# A nanobody at the surface of cysteine dioxygenase

The starting design is a 115-residue nanobody set against a cysteine dioxygenase from a Nitrospinota bacterium. The structures and binding effects described here all come from computation, not experiment.

Target sequence: MYKKMDQFIKEVEILVKKAQDEFELTAKIAAFMNPILKNPFLLTKEQLLVKKNGFTLNRVHIATDESFSIGVGIWDVGQTTPIHDHGTWGVIGIYRGMEKEESFSNIGTRENGSMVKINPIGNRLAKPGDTFVCCTKDKDLHRVSCASDKPVIGIHVYGGDLAKIPRFKYDETSGEVTSFDTGWDFAKTFYKKQVY

Starting nanobody: QVQLQESGGGLVQAGGSLRLSCAASGSTISKYSATWYRQAPGKQREWVATMRPNGLIVYASSVEGRFTLSRDNAKNTVYLQMNSLKPEDTAVYYCNLAGYARFYWGQGTQVTVSS

Structure prediction before any mutation:
Amino acid sequence: MYKKMDQFIKEVEILVKKAQDEFELTAKIAAFMNPILKNPFLLTKEQLLVKKNGFTLNRVHIATDESFSIGVGIWDVGQTTPIHDHGTWGVIGIYRGMEKEESFSNIGTRENGSMVKINPIGNRLAKPGDTFVCCTKDKDLHRVSCASDKPVIGIHVYGGDLAKIPRFKYDETSGEVTSFDTGWDFAKTFYKKQVY
Amino acid sequence: QVQLQESGGGLVQAGGSLRLSCAASGSTISKYSATWYRQAPGKQREWVATMRPNGLIVYASSVEGRFTLSRDNAKNTVYLQMNSLKPEDTAVYYCNLAGYARFYWGQGTQVTVSS
């Protein structure tokens, strides 16, 4: 009847094992994600808990060989990320609420670290049922915010275990680049509310 | 299949220098994010520095100004030049390459900094 998360996990496993092209892989994952976004029983109560401060990224699955990971991203009303990268590919499906994604490019290459110039290159509003590729080797820089009067909930698929990948945040004024440490939240949150 | 060979570790006195190497075979190293991590006994693995394919380099605050990450494409090798070494830099250093759906690890090389 409804596609379950476990079925989607197995589909992603197959796609990742056969993949030869990142662009094709992420497009296929986005397509296979559409059915699970229609499942009103997709997520557990625990997966819908939010931490007290800042956006939440709850762990759903890490592949045994760490080839990909799946999480539930929750931005409460008024929450936004810094401008950040991922160091890997990512595919997002909106389950509830609306998300604003602002995309950027880094036009500077440098040695030994220094300031960067980042340019806005677009934005989108995404609603329940929408799927999109958020990050690729060629386009990996964005800022994400809740764009609805209720929390936005997204299903996030990333290459690798995202918590183990060094990621960076970018100051849009100074161009300063620093570490962006966002581990999986589910094990760290004792003060929670359930959304939806 | 990508394989990584780390080298350059050893024993050095505080204030000294070492250069770690991570040589790759089976693919072109510049296609990957290259990262050095380190792990001291009884501690969690610590991120040290990362180079993105586009050349962006970011360092952990604990090593910034003392360590330099570089890449030699002709030798298919990433280097970590470690200067002004301190006893707290003592650890096993690991090289990691992260790319399209694949992550590769070296076996580690020991760095010991004596006072």

Residues are numbered sequentially along each chain, not by an antibody scheme.

The binder sits across the target's Pro166 and Phe168. Its Thr35 and Tyr37 rest on the proline, Thr50 and Val58 on the phenylalanine, and Trp47 on both. From the binder's second hypervariable loop, CDR2, Arg52 forms a salt bridge with the target's Asp85, while Leu56 lies against the target's Tyr170. In CDR3, Tyr100 covers target residues Ala19 to Glu22, and Phe103 meets the target's Ile165.

Each mutant carries one swap in the binder, made in the best design so far and compared with it.

## CDR2 and the neighboring CDR1

With arginine 52 changed to lysine, the mutant is predicted to bind more weakly than the starting design. Lysine keeps the salt bridge to the target's Asp85 and the packing on Phe168, but loses the hydrogen bond to the Pro166 backbone. A few packing contacts elsewhere also disappear. Arginine's branched guanidinium group can serve several partners at once, which probably explains why charge alone falls short. Arg52 stays.

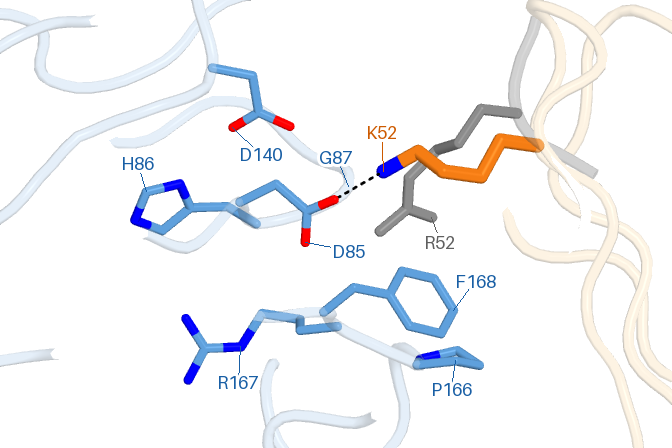
Arginine 52 to lysine near Asp85, Pro166 and Phe168, with the old side chain gray, the new one orange and target residues blue. Each close-up shows one of several predicted models, with close polar atoms joined by dashes; the text follows the consensus of the predictions, so the two can differ.

Predicted affinity is maintained following the swap of tyrosine 59 to histidine. The tyrosine only grazes the target's Asn112, and histidine makes no lasting contact. A residue this peripheral seems to have little to lose, and the swap is not adopted.

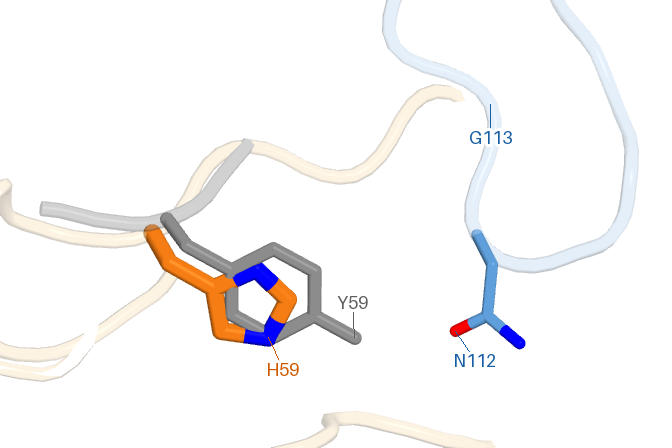
Tyrosine 59 to histidine, with the target's Asn112 and Gly113.

When threonine 35 to phenylalanine is introduced in CDR1, modelled binding is greatly weakened. Threonine fits against the target's Pro166, whereas the mutant cannot be placed on the target with confidence. Aromatic rings often stack well on proline, but there is probably too little room for one here. Thr35 is retained.

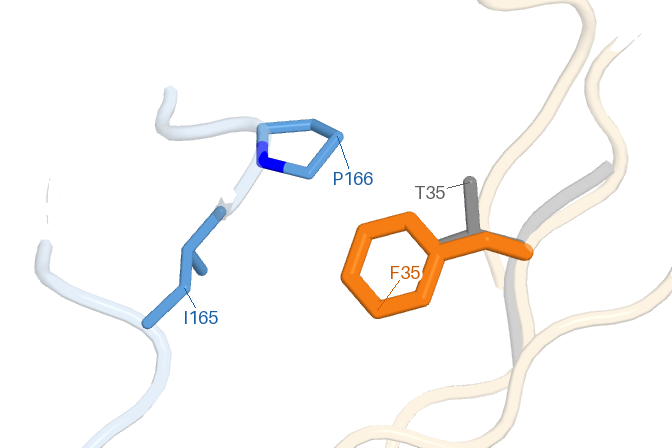
Threonine 35 to phenylalanine, with the target's Ile165 and Pro166.

For asparagine 54 to aspartate, the predicted verdict is a loss. The backbone hydrogen bond from this position to the target's Thr109 disappears, and aspartate merely brushes Asn106. The binder's Val58 gains the target's Val177, but its Tyr37 and Trp47 both lose their packing on Pro166. The two side chains are nearly the same shape, so the new negative charge is a plausible cause. Asn54 remains.

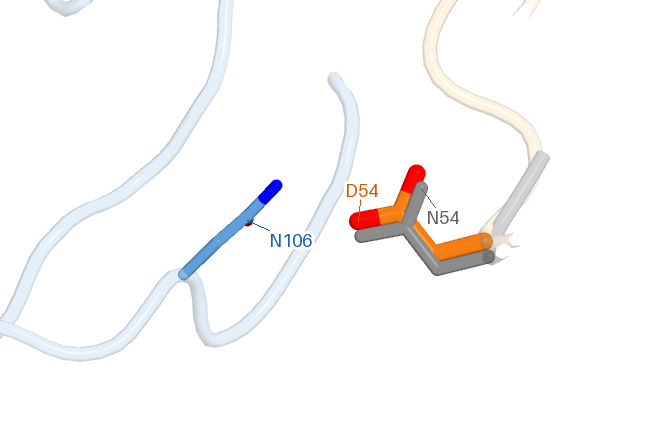
Asparagine 54 to aspartate, with the target's Asn106.

## Position 101 in CDR3

Changing alanine 101 to serine gives a mutant expected to bind more strongly than the starting design. Both residues only skim the target's Val16, Ser67 and Trp89, so the local contacts do not explain the gain. Farther away, a backbone-to-backbone hydrogen bond appears between the binder's Ile57 and the target's Gly113, perhaps reflecting a small change in seating. The Ser101 mutant becomes the best design so far.

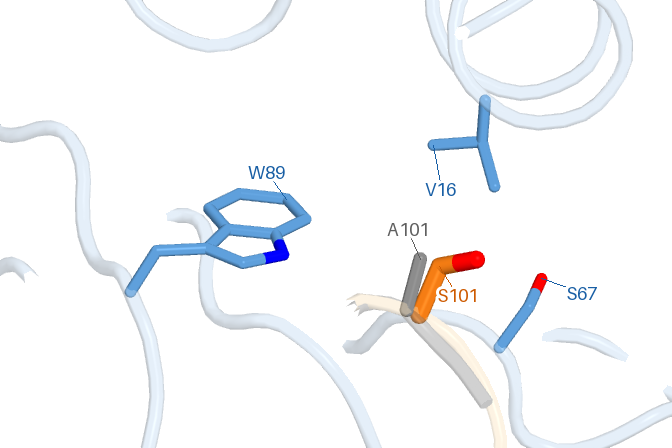
Alanine 101 to serine, with the target's Val16, Ser67 and Trp89.

## Position 56 in CDR2

Computed affinity decreases sharply following the swap of leucine 56 to serine. In the best design so far, leucine lies against the target's Met115, Tyr170 and Val177. With serine, no reliable binding arrangement emerges. A small polar side chain presumably cannot cover this hydrophobic patch, and the mutant is dropped.

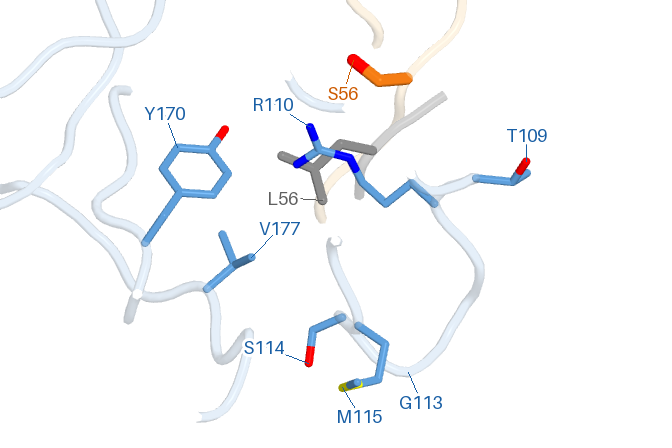
Leucine 56 to serine, with the target's Met115, Tyr170 and Val177.

When leucine 56 to valine is introduced, predicted binding is essentially unchanged. Valine keeps the target's Val177 and exchanges Met115 and Tyr170 for Phe168. Nearby contacts rearrange: the binder's Thr50 gains the target's Pro166, for example, while its Tyr37 loses a hydrogen bond to the target's Lys164 backbone. Set beside serine, this suggests that nonpolar character matters more here than exact shape. Leu56 is kept.

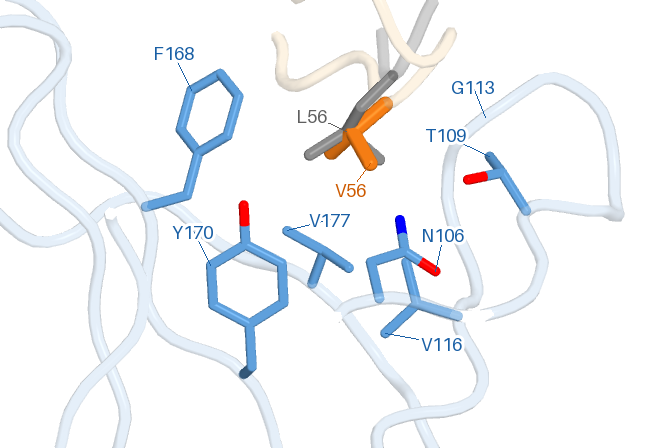
Leucine 56 to valine, with the target's Phe168, Tyr170 and Val177.

## CDR3 and the surface around the target's Val16 and Glu22

For serine 101 to threonine, the computed verdict is a gain. Serine hardly reaches the target, but threonine packs against its Val16. The added methyl group probably supplies that nonpolar contact while the hydroxyl is preserved. Although the binder's Phe103 loses touch with the target's Gly160, this mutant is now the best design so far.

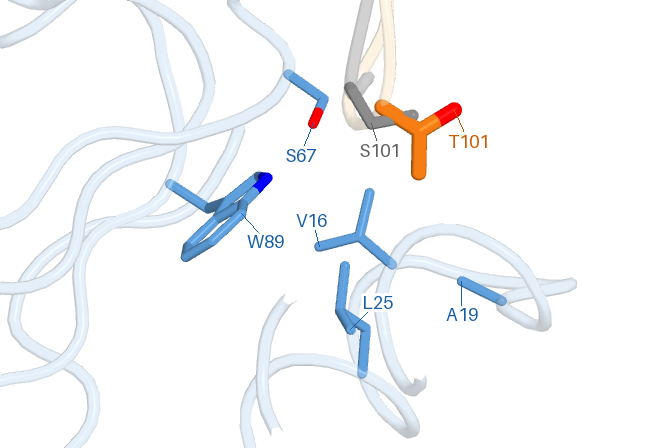
Serine 101 to threonine, with the target's Val16, Ala19, Leu25, Ser67 and Trp89.

With tyrosine 100 changed to asparagine, the mutant is predicted to bind more weakly than the best design so far. Tyrosine packs on the target's Asp21, Glu22 and Leu25 and hydrogen-bonds to the backbone of Gln20 and Asp21. Asparagine keeps only the Glu22 contact and the hydrogen bond from the binder's backbone to the target's Trp89. The binder's Thr101 also slips from the target's Val16 to Ala19. A short polar side chain apparently covers too little of this surface, so the swap is set aside.

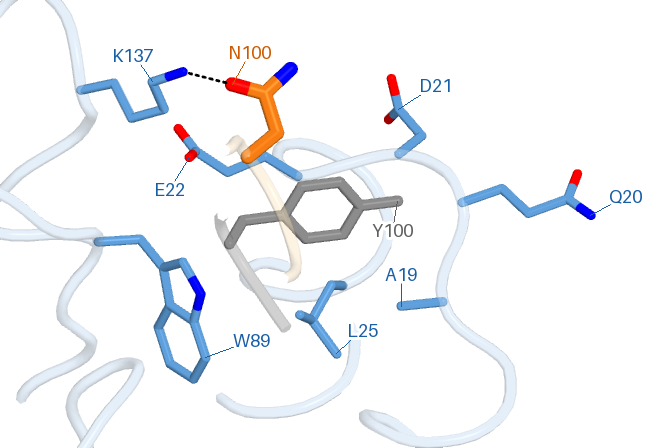
Tyrosine 100 to asparagine, with the target's Ala19 to Glu22, Leu25 and Trp89.

## Position 52 and the target's Asp85

Modelled affinity falls steeply following the swap of arginine 52 to isoleucine. Arginine engages the target's Asp85, Pro166 and Phe168 together, and the mutant yields no dependable model of the complex. Isoleucine can form neither a salt bridge nor a side-chain hydrogen bond, which likely accounts for the loss. The mutant is discarded.

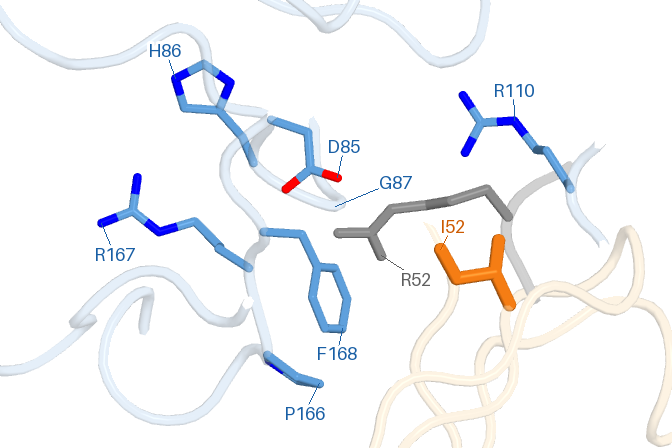
Arginine 52 to isoleucine, with the target's Asp85, Pro166 and Phe168.

When arginine 52 to histidine is introduced, predicted binding is greatly weakened. Again, the binder's placement is uncertain. Histidine can form hydrogen bonds, but it is shorter than arginine and mostly uncharged at neutral pH. Together with lysine and isoleucine, it suggests that reaching the target's Asp85 with a positive charge secures the arrangement, and that arginine's bond to the Pro166 backbone strengthens it. Arg52 stays.

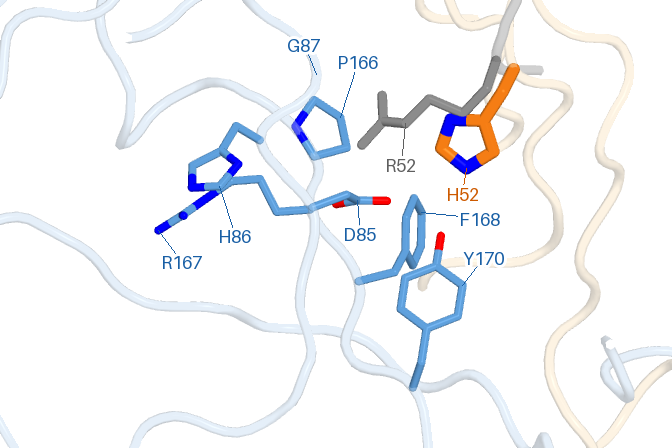
Arginine 52 to histidine, with the target's Asp85, Pro166, Arg167 and Phe168.

## Position 100 in CDR3

For tyrosine 100 to arginine, the predicted verdict is a large loss. Arginine forms a salt bridge with the target's Glu22, packs on Thr88 and Trp89, and hydrogen-bonds to the Cys135 backbone. However, the binder shifts on the target, tyrosine's contacts with Gln20, Asp21 and Leu25 vanish, and the binder's Thr101 leaves the target's Val16. An exposed salt bridge competes with water and probably cannot repay the lost fit. The swap is not kept.

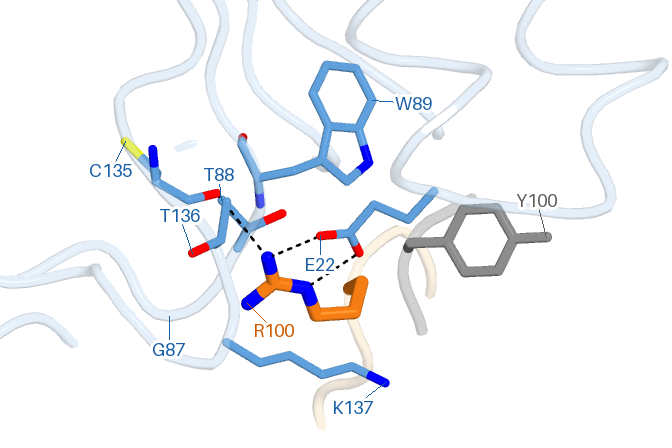
Tyrosine 100 to arginine, with the target's Glu22, Thr88, Trp89 and Cys135.

Changing tyrosine 100 to leucine gives a mutant expected to bind more strongly than the best design so far. Leucine gives up tyrosine's two hydrogen bonds to the target backbone, but packs along the target's Ala19, Gln20, Asp21, Glu22 and Leu25. The binder's backbone bond to the target's Trp89 survives. Considered with asparagine and arginine, this suggests that close nonpolar packing counts for more here than side-chain hydrogen bonds or charge. Leu100 is carried forward.

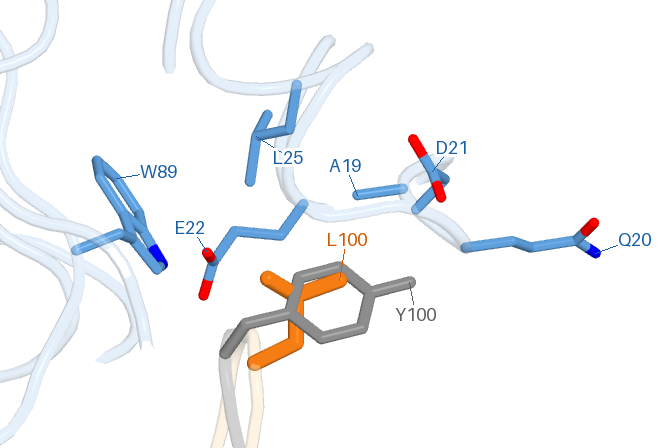
Tyrosine 100 to leucine, with the target's Ala19 to Glu22, Leu25 and Trp89.

## Positions 59, 50 and 54 in CDR2

Computed affinity holds steady following the swap of tyrosine 59 to aspartate. Tyrosine lightly touches the target's Glu111 and Asn112, while aspartate makes no persistent contact. As with histidine, the position appears to contribute little, and Tyr59 is left in place.

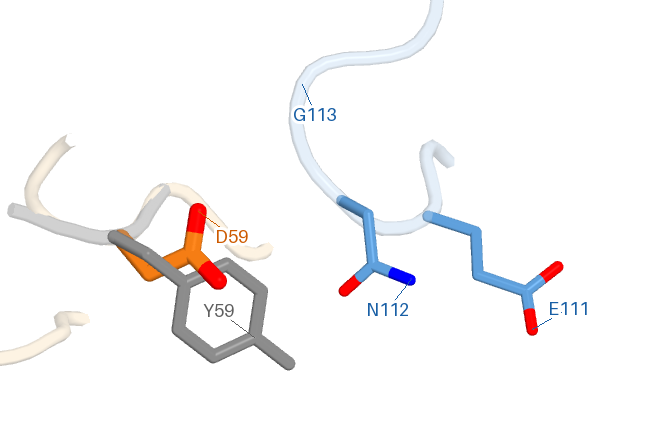
Tyrosine 59 to aspartate, with the target's Glu111, Asn112 and Gly113.

When threonine 50 to asparagine is introduced, modelled binding is much weakened. Asparagine keeps threonine's contact with the target's Phe168 and adds Pro166, so the contacts alone do not explain the result. One possibility is that its amide is shielded from water against these nonpolar rings without finding a hydrogen-bond partner. Thr50 is retained.

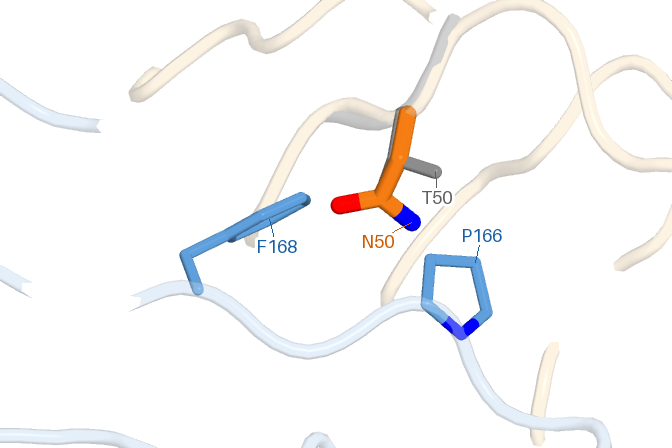
Threonine 50 to asparagine, with the target's Pro166 and Phe168.

For asparagine 54 to serine, the predicted verdict is neutral. In the best design so far, asparagine hydrogen-bonds to the target's Asn106, which serine only just reaches. That bond therefore seems dispensable. Tolerance of an uncharged replacement also fits the idea that aspartate's charge is the difficulty here. Asn54 stays.

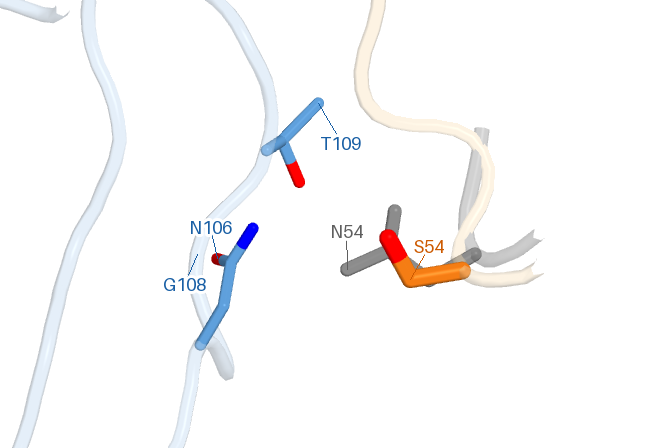
Asparagine 54 to serine, with the target's Asn106, Gly108 and Thr109.

## The resulting complex

The best design overall carries tyrosine 100 to leucine and alanine 101 to threonine, the latter reached through serine. It is predicted to bind far more strongly than the starting design, and its interface is modelled with confidence.

Final nanobody: QVQLQESGGGLVQAGGSLRLSCAASGSTISKYSATWYRQAPGKQREWVATMRPNGLIVYASSVEGRFTLSRDNAKNTVYLQMNSLKPEDTAVYYCNLAGLTRFYWGQGTQVTVSS

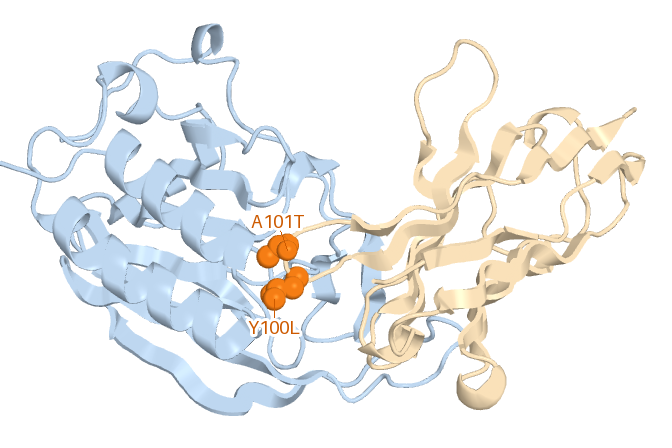
The whole final complex, with the target pale blue, the binder pale orange and the side chains that differ from the start as orange spheres.

## What this target asks of a binder

The predictions favor a close fit around the target's Pro166 and Phe168, made by the binder's Tyr37, Trp47, Thr50 and Val58 and anchored by Arg52 reaching to the target's Asp85. Binder position 56 needs a hydrophobic side chain, such as leucine or valine, for the patch around the target's Tyr170 and Val177. In CDR3, they favor leucine at 100, lying along the target's Ala19 to Glu22 and Leu25, and threonine at 101, against the target's Val16. Position 59 tolerates both replacements tried, and position 54 accepts uncharged asparagine or serine.

The predictions argue against replacing the binder's Arg52, even with lysine, and against a bulky ring at 35, an amide at 50, a negative charge at 54 or a small polar residue at 56. At 100, they disfavor trading broad packing for a short polar side chain or a salt bridge.